A leucine on an exposed strand, with valines and a cysteine nearby and lysines around the edges, marks the binding site on this 4-hydroxybenzoyl-CoA thioesterase from Planctomycetota. The binder is a helical minibinder of 90 residues. All structures and effects on binding described here are computed, not measured.

Target sequence: MNHRFHTTKRVEFSDTDMAGIVHFSNYFRYMEIAEHDFFRSLGLSVVMDHEGNTISWPRVKCSFEYKQPIRFEQIIDIYIDIEHIGKKSLKYVAYLKHNEQIMAIGHSTIVCCSYDKDGLKSIEIPQHFRECFSQ

Starting binder: GTEPIEEFKKALQEAEEEAEEIISDEKDKELIKEIVKQALQMLNIIKDFLNDDDDDDDFDDDDEEEVIEFAQDYFDEAVEEIREIIKRNQ

At the outset, Gln41, Met42, Ile45 and Phe49 in binder helix 2 cover a hydrophobic patch that includes target Pro58, Val60, Val111, Cys113 and Leu120. An acidic loop follows, reaching target His84 and Lys87, and helix 3 lays Phe70 along target Arg59 to Cys62. Each trial alters the parent sequence, meaning the best binder so far.

With p.Ile86Val, binding is expected to increase relative to the starting design. Neither side chain at this helix 3 position makes steady contact with the target, so the effect is presumably indirect. Binder Ile46 gains contact with target Val60, Phe49 reaches target Ser89, and Asp54 forms a backbone hydrogen bond to target His84, although Gln41 and Met42 lose some packing. This variant becomes the parent sequence.

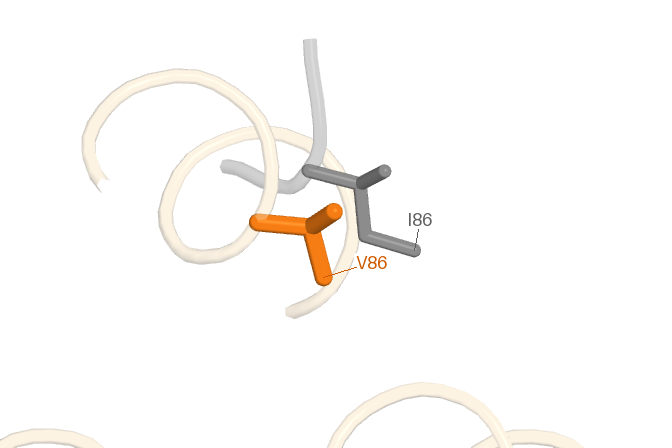
The site of p.Ile86Val, with the old side chain gray and the new one orange; target residues, blue in close-ups, are too distant to appear. Only one of the repeated predictions is pictured each time, with dashes for its possible hydrogen bonds; a bond that most other predictions lack is treated as absent in the text.

Together, p.Ile45Phe and p.Phe70Leu are expected to lower affinity sharply. In the parent sequence, Ile45 rests against target Val111, Cys113 and Leu120, while Phe70 covers the stretch around target Val60. The variant cannot be placed reliably on the target. Crowding at position 45 or loss of the ring at 70 could be responsible, and both changes are discarded.

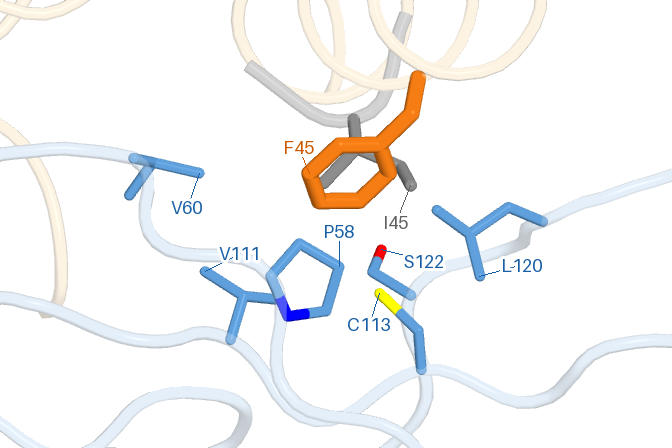
The change p.Ile45Phe among target Val60, Val111, Cys113 and Leu120.

The p.Ile45Val variant is predicted to bind worse and is dropped. Valine, one carbon smaller, still meets target Cys113 and Leu120 but no longer reaches Val111, and binder Asp54 loses hydrogen bonds to target His84 and Ser89. In this sequence context, the shorter side chain seems to fill the patch less well.

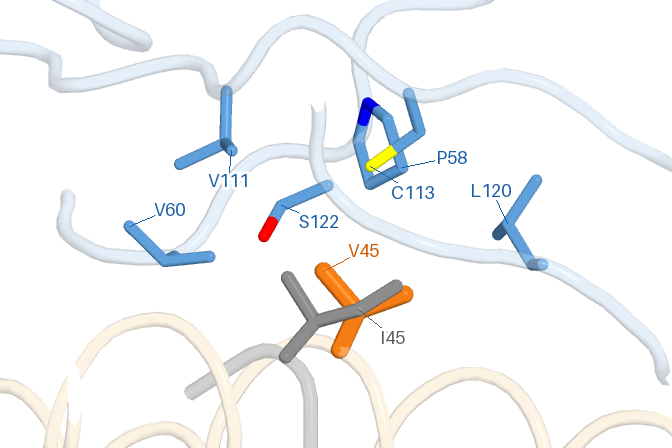
The change p.Ile45Val facing target Val111, Cys113 and Leu120.

For p.Ile46Leu, modelled affinity falls far below that of the parent sequence. Both isomers touch target Val60, but other contacts shift: binder Phe49 leaves target Ser89, Asp52 loses its salt bridge to target Lys88, and Asp54 exchanges its bond to target His84 for a salt bridge with Lys87. Moving the side chain's branch point may alter how the helix and loop sit. Ile46 stays.

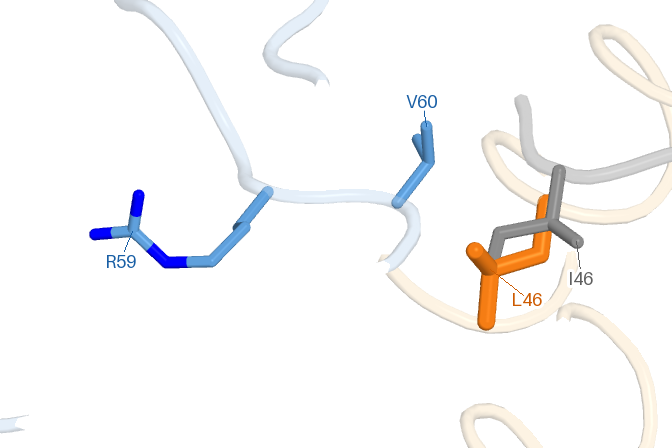
The change p.Ile46Leu beside target Arg59 and Val60.

When p.Gln41Leu and p.Asp56Ser are examined together, the result is a predicted loss of binding. Leu41 settles against target Gly119, which glutamine only grazes. In the loop, Ser56 gives up aspartate's contact with target His84 and its salt bridge to Lys91. The missing charge is a plausible cause, although the trial does not separate the changes, and neither is kept.

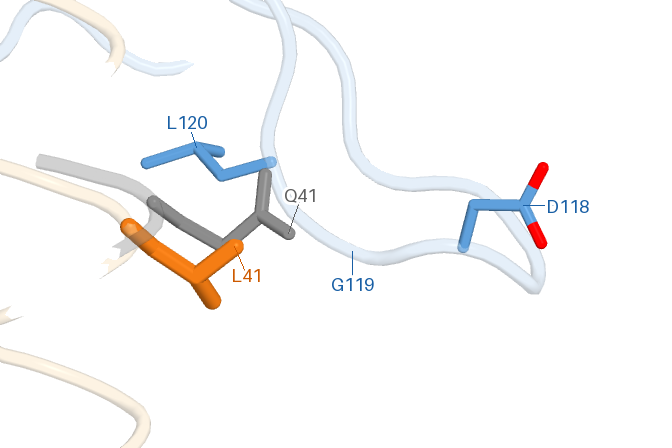
The change p.Gln41Leu near target Asp118, Gly119 and Leu120.

Put simply, p.Tyr74Lys is predicted to make the binder hold less tightly. Tyr74 in helix 3 forms a hydrogen bond to the backbone of target Arg59, whereas lysine finds no lasting partner. A positive charge may also be unwelcome beside this basic surface, and the tyrosine remains.

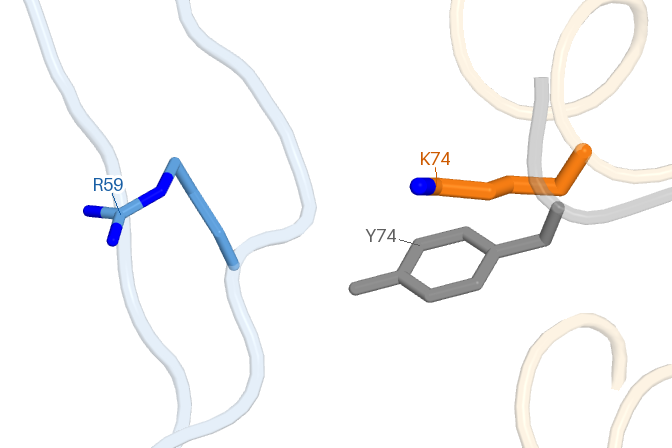
The change p.Tyr74Lys next to target Arg59.

Once p.Met42Leu is introduced, binding is expected to decrease. Either residue in helix 2 touches target Pro58, yet with leucine the binder's loop loses contacts with target His84 and Gly86. Flexible, unbranched methionine may let the helix sit more favorably, and it is retained.

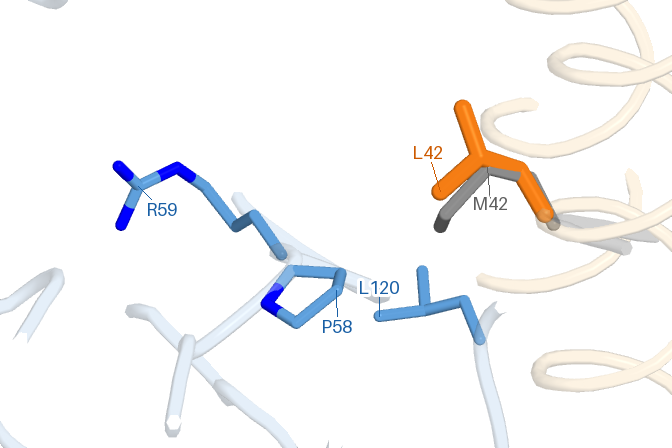
The change p.Met42Leu with target Pro58, Arg59 and Leu120.

The change p.Ala39Gly is expected to lower affinity. Neither residue engages the target, but glycine generally destabilizes helices and may loosen helix 2. Binder Met42 gains contact with target Val60 and Asp63 pairs with target Lys91, while Asp54 loses contacts with target His84, Gly86 and Ser89. Ala39 stays.

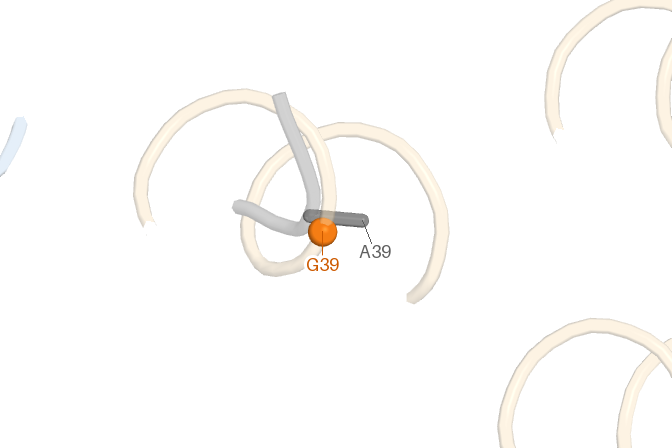
The site of p.Ala39Gly, with no target residue close enough to draw.

The variant carrying p.Asp54Ala and p.Glu66Asn is predicted to bind worse and is set aside. Ala54 loses the loop's hydrogen bonds to target His84, Lys87 and Ser89. In helix 3, Asn66 still touches target Lys61 but trades the salt bridge for a hydrogen bond to the backbone of target Cys62. Each change removes a negative charge near lysines, so either could contribute.

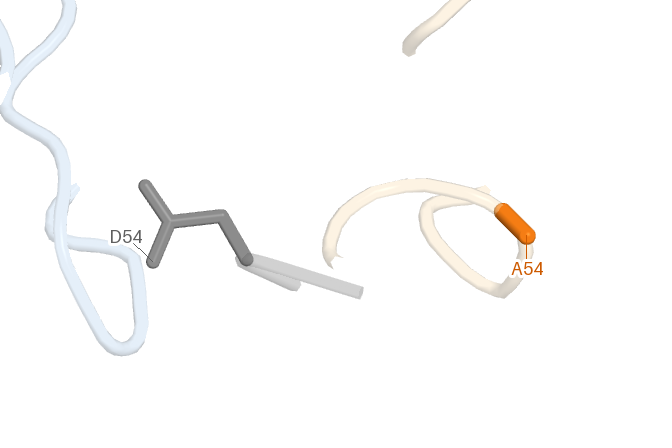
The change p.Asp54Ala, with the old binder laid onto the new pose and no target residue near enough to show.

With p.Asp52Tyr and p.Asp55Ser in the loop, computed affinity decreases. Tyr52 packs against and hydrogen-bonds to target Lys87, replacing a salt bridge to Lys88. Ser55 takes up a backbone hydrogen bond to target His84, while binder Asp54 loses its own, along with its bond to target Ser89. The new arrangement apparently fails to compensate for the old, and the pair is rejected.

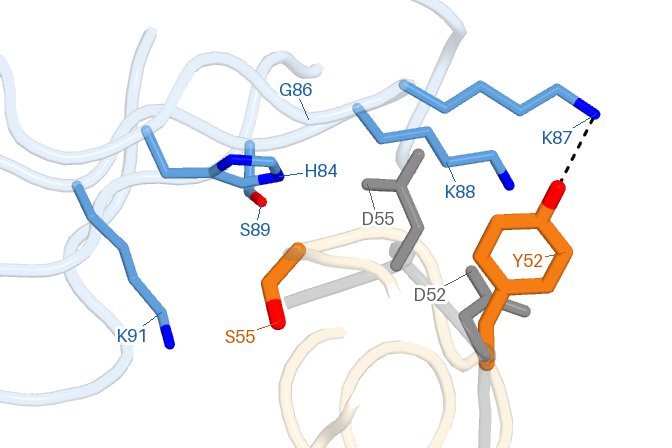
The changes p.Asp52Tyr and p.Asp55Ser near target His84, Lys87, Lys88 and Ser89.

Examining p.Asp48Glu gives a predicted gain in binding over the parent sequence. Aspartate at this helix 2 position only brushes target Ser122. Glutamate carries the same charge one methylene farther out and forms a hydrogen bond to that serine, so added reach is the likely explanation. Binder Asp54 also gains packing against target Lys87. Glu48 joins Val86 in the parent sequence.

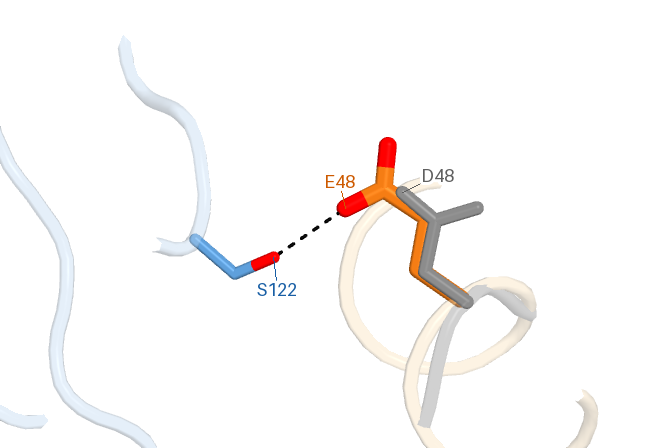
The change p.Asp48Glu beside target Ser122.

Repeated on this new parent sequence, p.Met42Leu is predicted to make the binder hold less tightly. Contact with target Pro58 again survives, but binder Phe49 leaves target Ser89 and Asp54 loses contacts with target His84 and Gly86. In both backgrounds, a conservative replacement disturbs interactions well beyond its own position. Met42 stays.

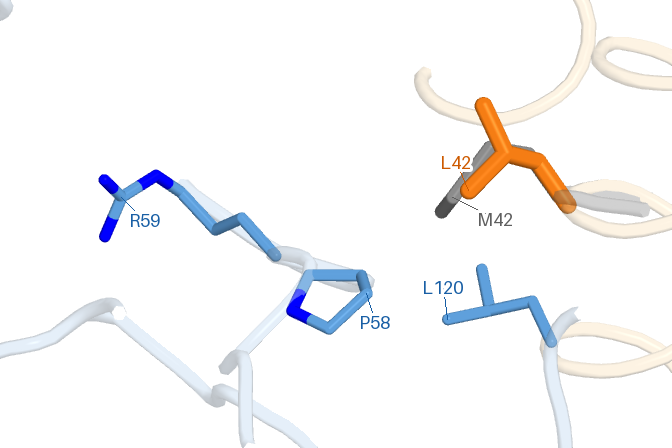
The change p.Met42Leu near target Pro58, Arg59 and Leu120.

With p.Glu65Gln, binding is expected to stay about level. This helix 3 position has no steady target partner with or without its charge, which fits the neutral result. The parent sequence is unchanged.

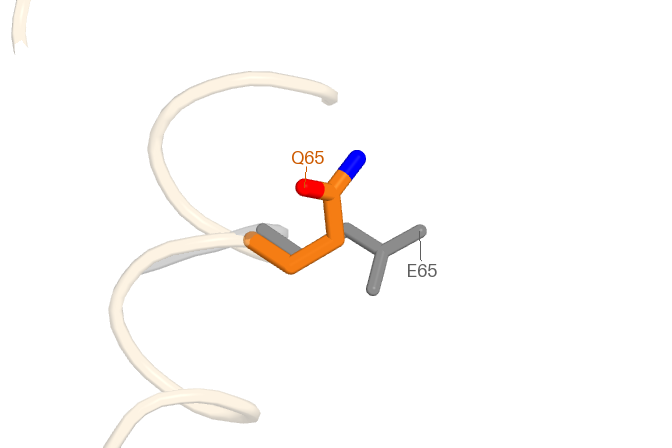
The site of p.Glu65Gln, with no target residue within drawing distance.

The change p.Gln41Ser is expected to lower affinity greatly. Serine, like glutamine, only skims target Gly119 and Leu120, so local contacts do not explain the loss. Farther away, binder Asp54 loses its backbone bond to target His84, and Asp56 its salt bridge to target Lys91. The variant is dropped.

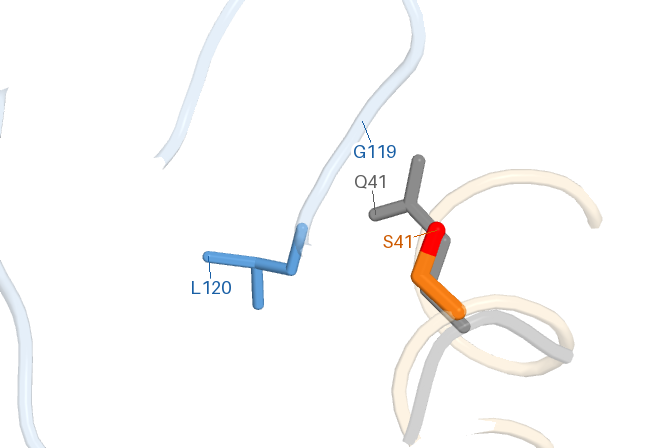
The change p.Gln41Ser beside target Gly119 and Leu120.

The variant combining p.Glu21Gly and p.Glu34Arg is predicted to bind far worse and is discarded. These positions, in helices 1 and 2, have no steady target contact before or after. Binder Asp54 gains a salt bridge to target Lys87 but loses its bonds to that residue's backbone and to His84. A weakened helix or a less negative binder could be the cause; the trial cannot distinguish them.

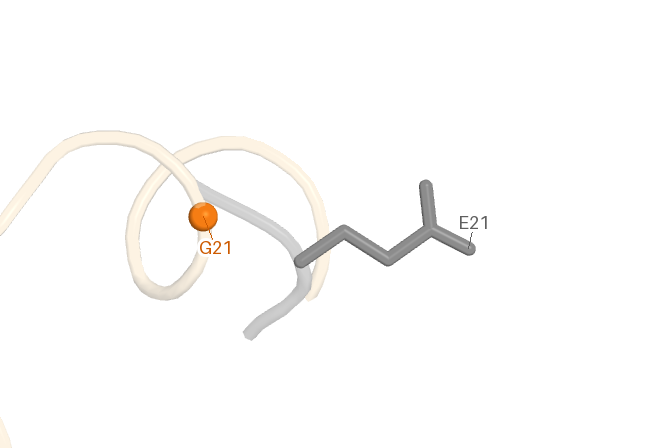
The site of p.Glu21Gly, with no target residue near enough to appear.

With p.Gln41Ser and p.Ile45Val together, modelled affinity increases over the parent sequence. Where glutamine made only glancing contact, Ser41 lies against target Gly119 and Leu120 and hydrogen-bonds to the Leu120 backbone. Val45 keeps isoleucine's contacts with target Val111, Cys113 and Leu120 and adds Lys121 and Ser122. Binder Lys37 now bonds to the backbone of target Lys117, and Gln38 to target Tyr115.

Each change was unfavorable alone, although Val45 was tested before Glu48 was present. The positions lie one helical turn apart, so shrinking both may let helix 2 approach the target in a way that shrinking either cannot. Both are carried forward.

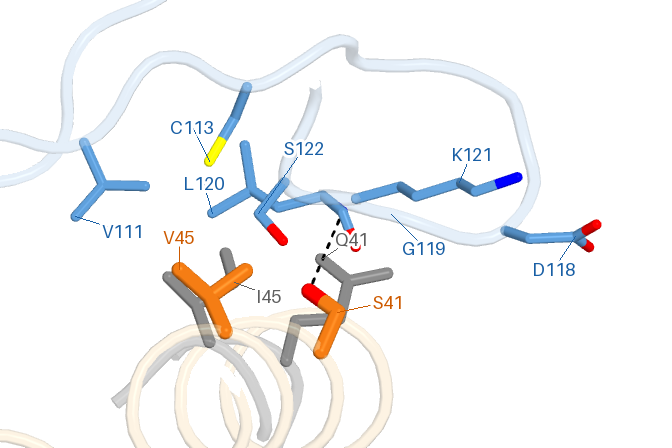
The changes p.Gln41Ser and p.Ile45Val facing target Val111, Cys113 and Asp118 to Ser122.

For p.Ser41Thr, the result is a large predicted loss of binding. Threonine still touches target Leu120 but loses the backbone hydrogen bond and the contact with Gly119. The binder shifts, and although Glu48 gains a bond to the backbone of target Ser122, binder Lys37 and Gln38 lose their new hydrogen bonds. The snug fit probably leaves no room for an added methyl group, and Ser41 stays.

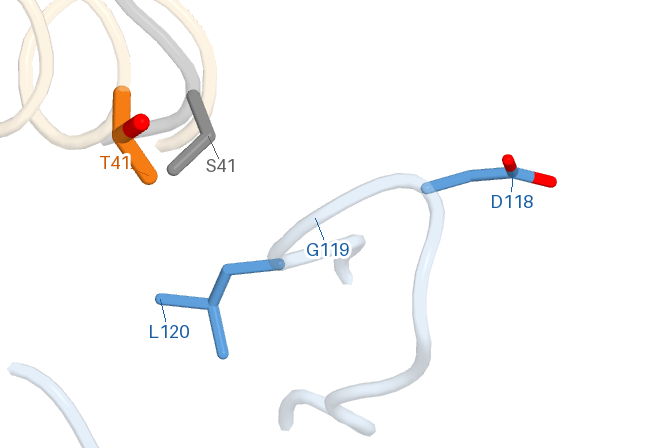
The change p.Ser41Thr near target Asp118, Gly119 and Leu120.

In short, p.Lys33Arg is predicted to leave the binder holding much as before. Both side chains are positive, and neither makes steady contact with the target from this part of helix 2. The change is not adopted.

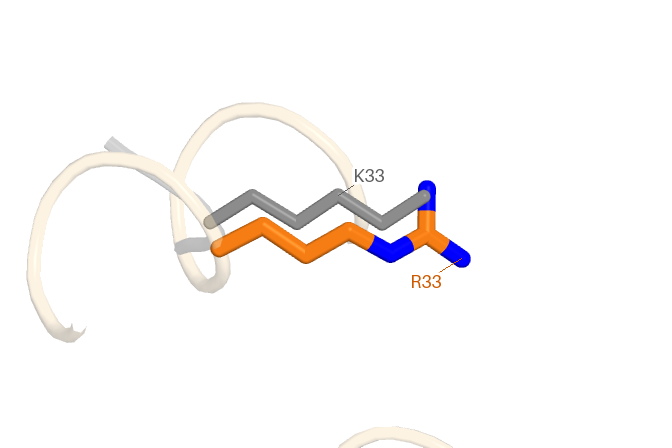
The site of p.Lys33Arg, with no target residue close enough to show.

The best design carries p.Gln41Ser, p.Ile45Val, p.Asp48Glu and p.Ile86Val. Its interface is modelled with confidence, and it is predicted to bind far better than the starting binder.

Final binder: GTEPIEEFKKALQEAEEEAEEIISDEKDKELIKEIVKQALSMLNVIKEFLNDDDDDDDFDDDDEEEVIEFAQDYFDEAVEEIREIVKRNQ

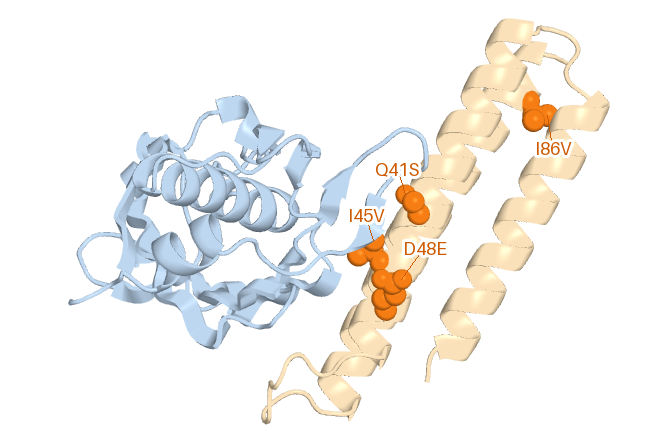
The final complex, with the target pale blue, the binder pale orange and side chains that differ from the start as orange spheres.

For this target, the predictions favor a helix fitted closely to the hydrophobic strands. On the binder, that means flexible Met42, beta-branched Ile46 and aromatic Phe49, with small Ser41 and Val45 introduced as a pair over target Leu120. Long polar side chains at Lys37, Gln38 and Glu48 supply hydrogen bonds around this patch.

The predictions also favor acidic residues facing the target's lysines. Binder Asp54 anchors the loop to target His84 and Gly86 to Ser89, and it loses contacts in most unfavorable variants. Binder Asp56 pairs with target Lys91, and Asp63 and Glu66 with target Lys61, while aromatic Phe70 and Tyr74 hold helix 3 near target Arg59. Changes to avoid are leucine at 42 or 46, threonine at 41, lysine at 74 and glycine at 39. On the less direct evidence of paired changes, so are a bulky ring at 45 and removal of the loop's negative charges.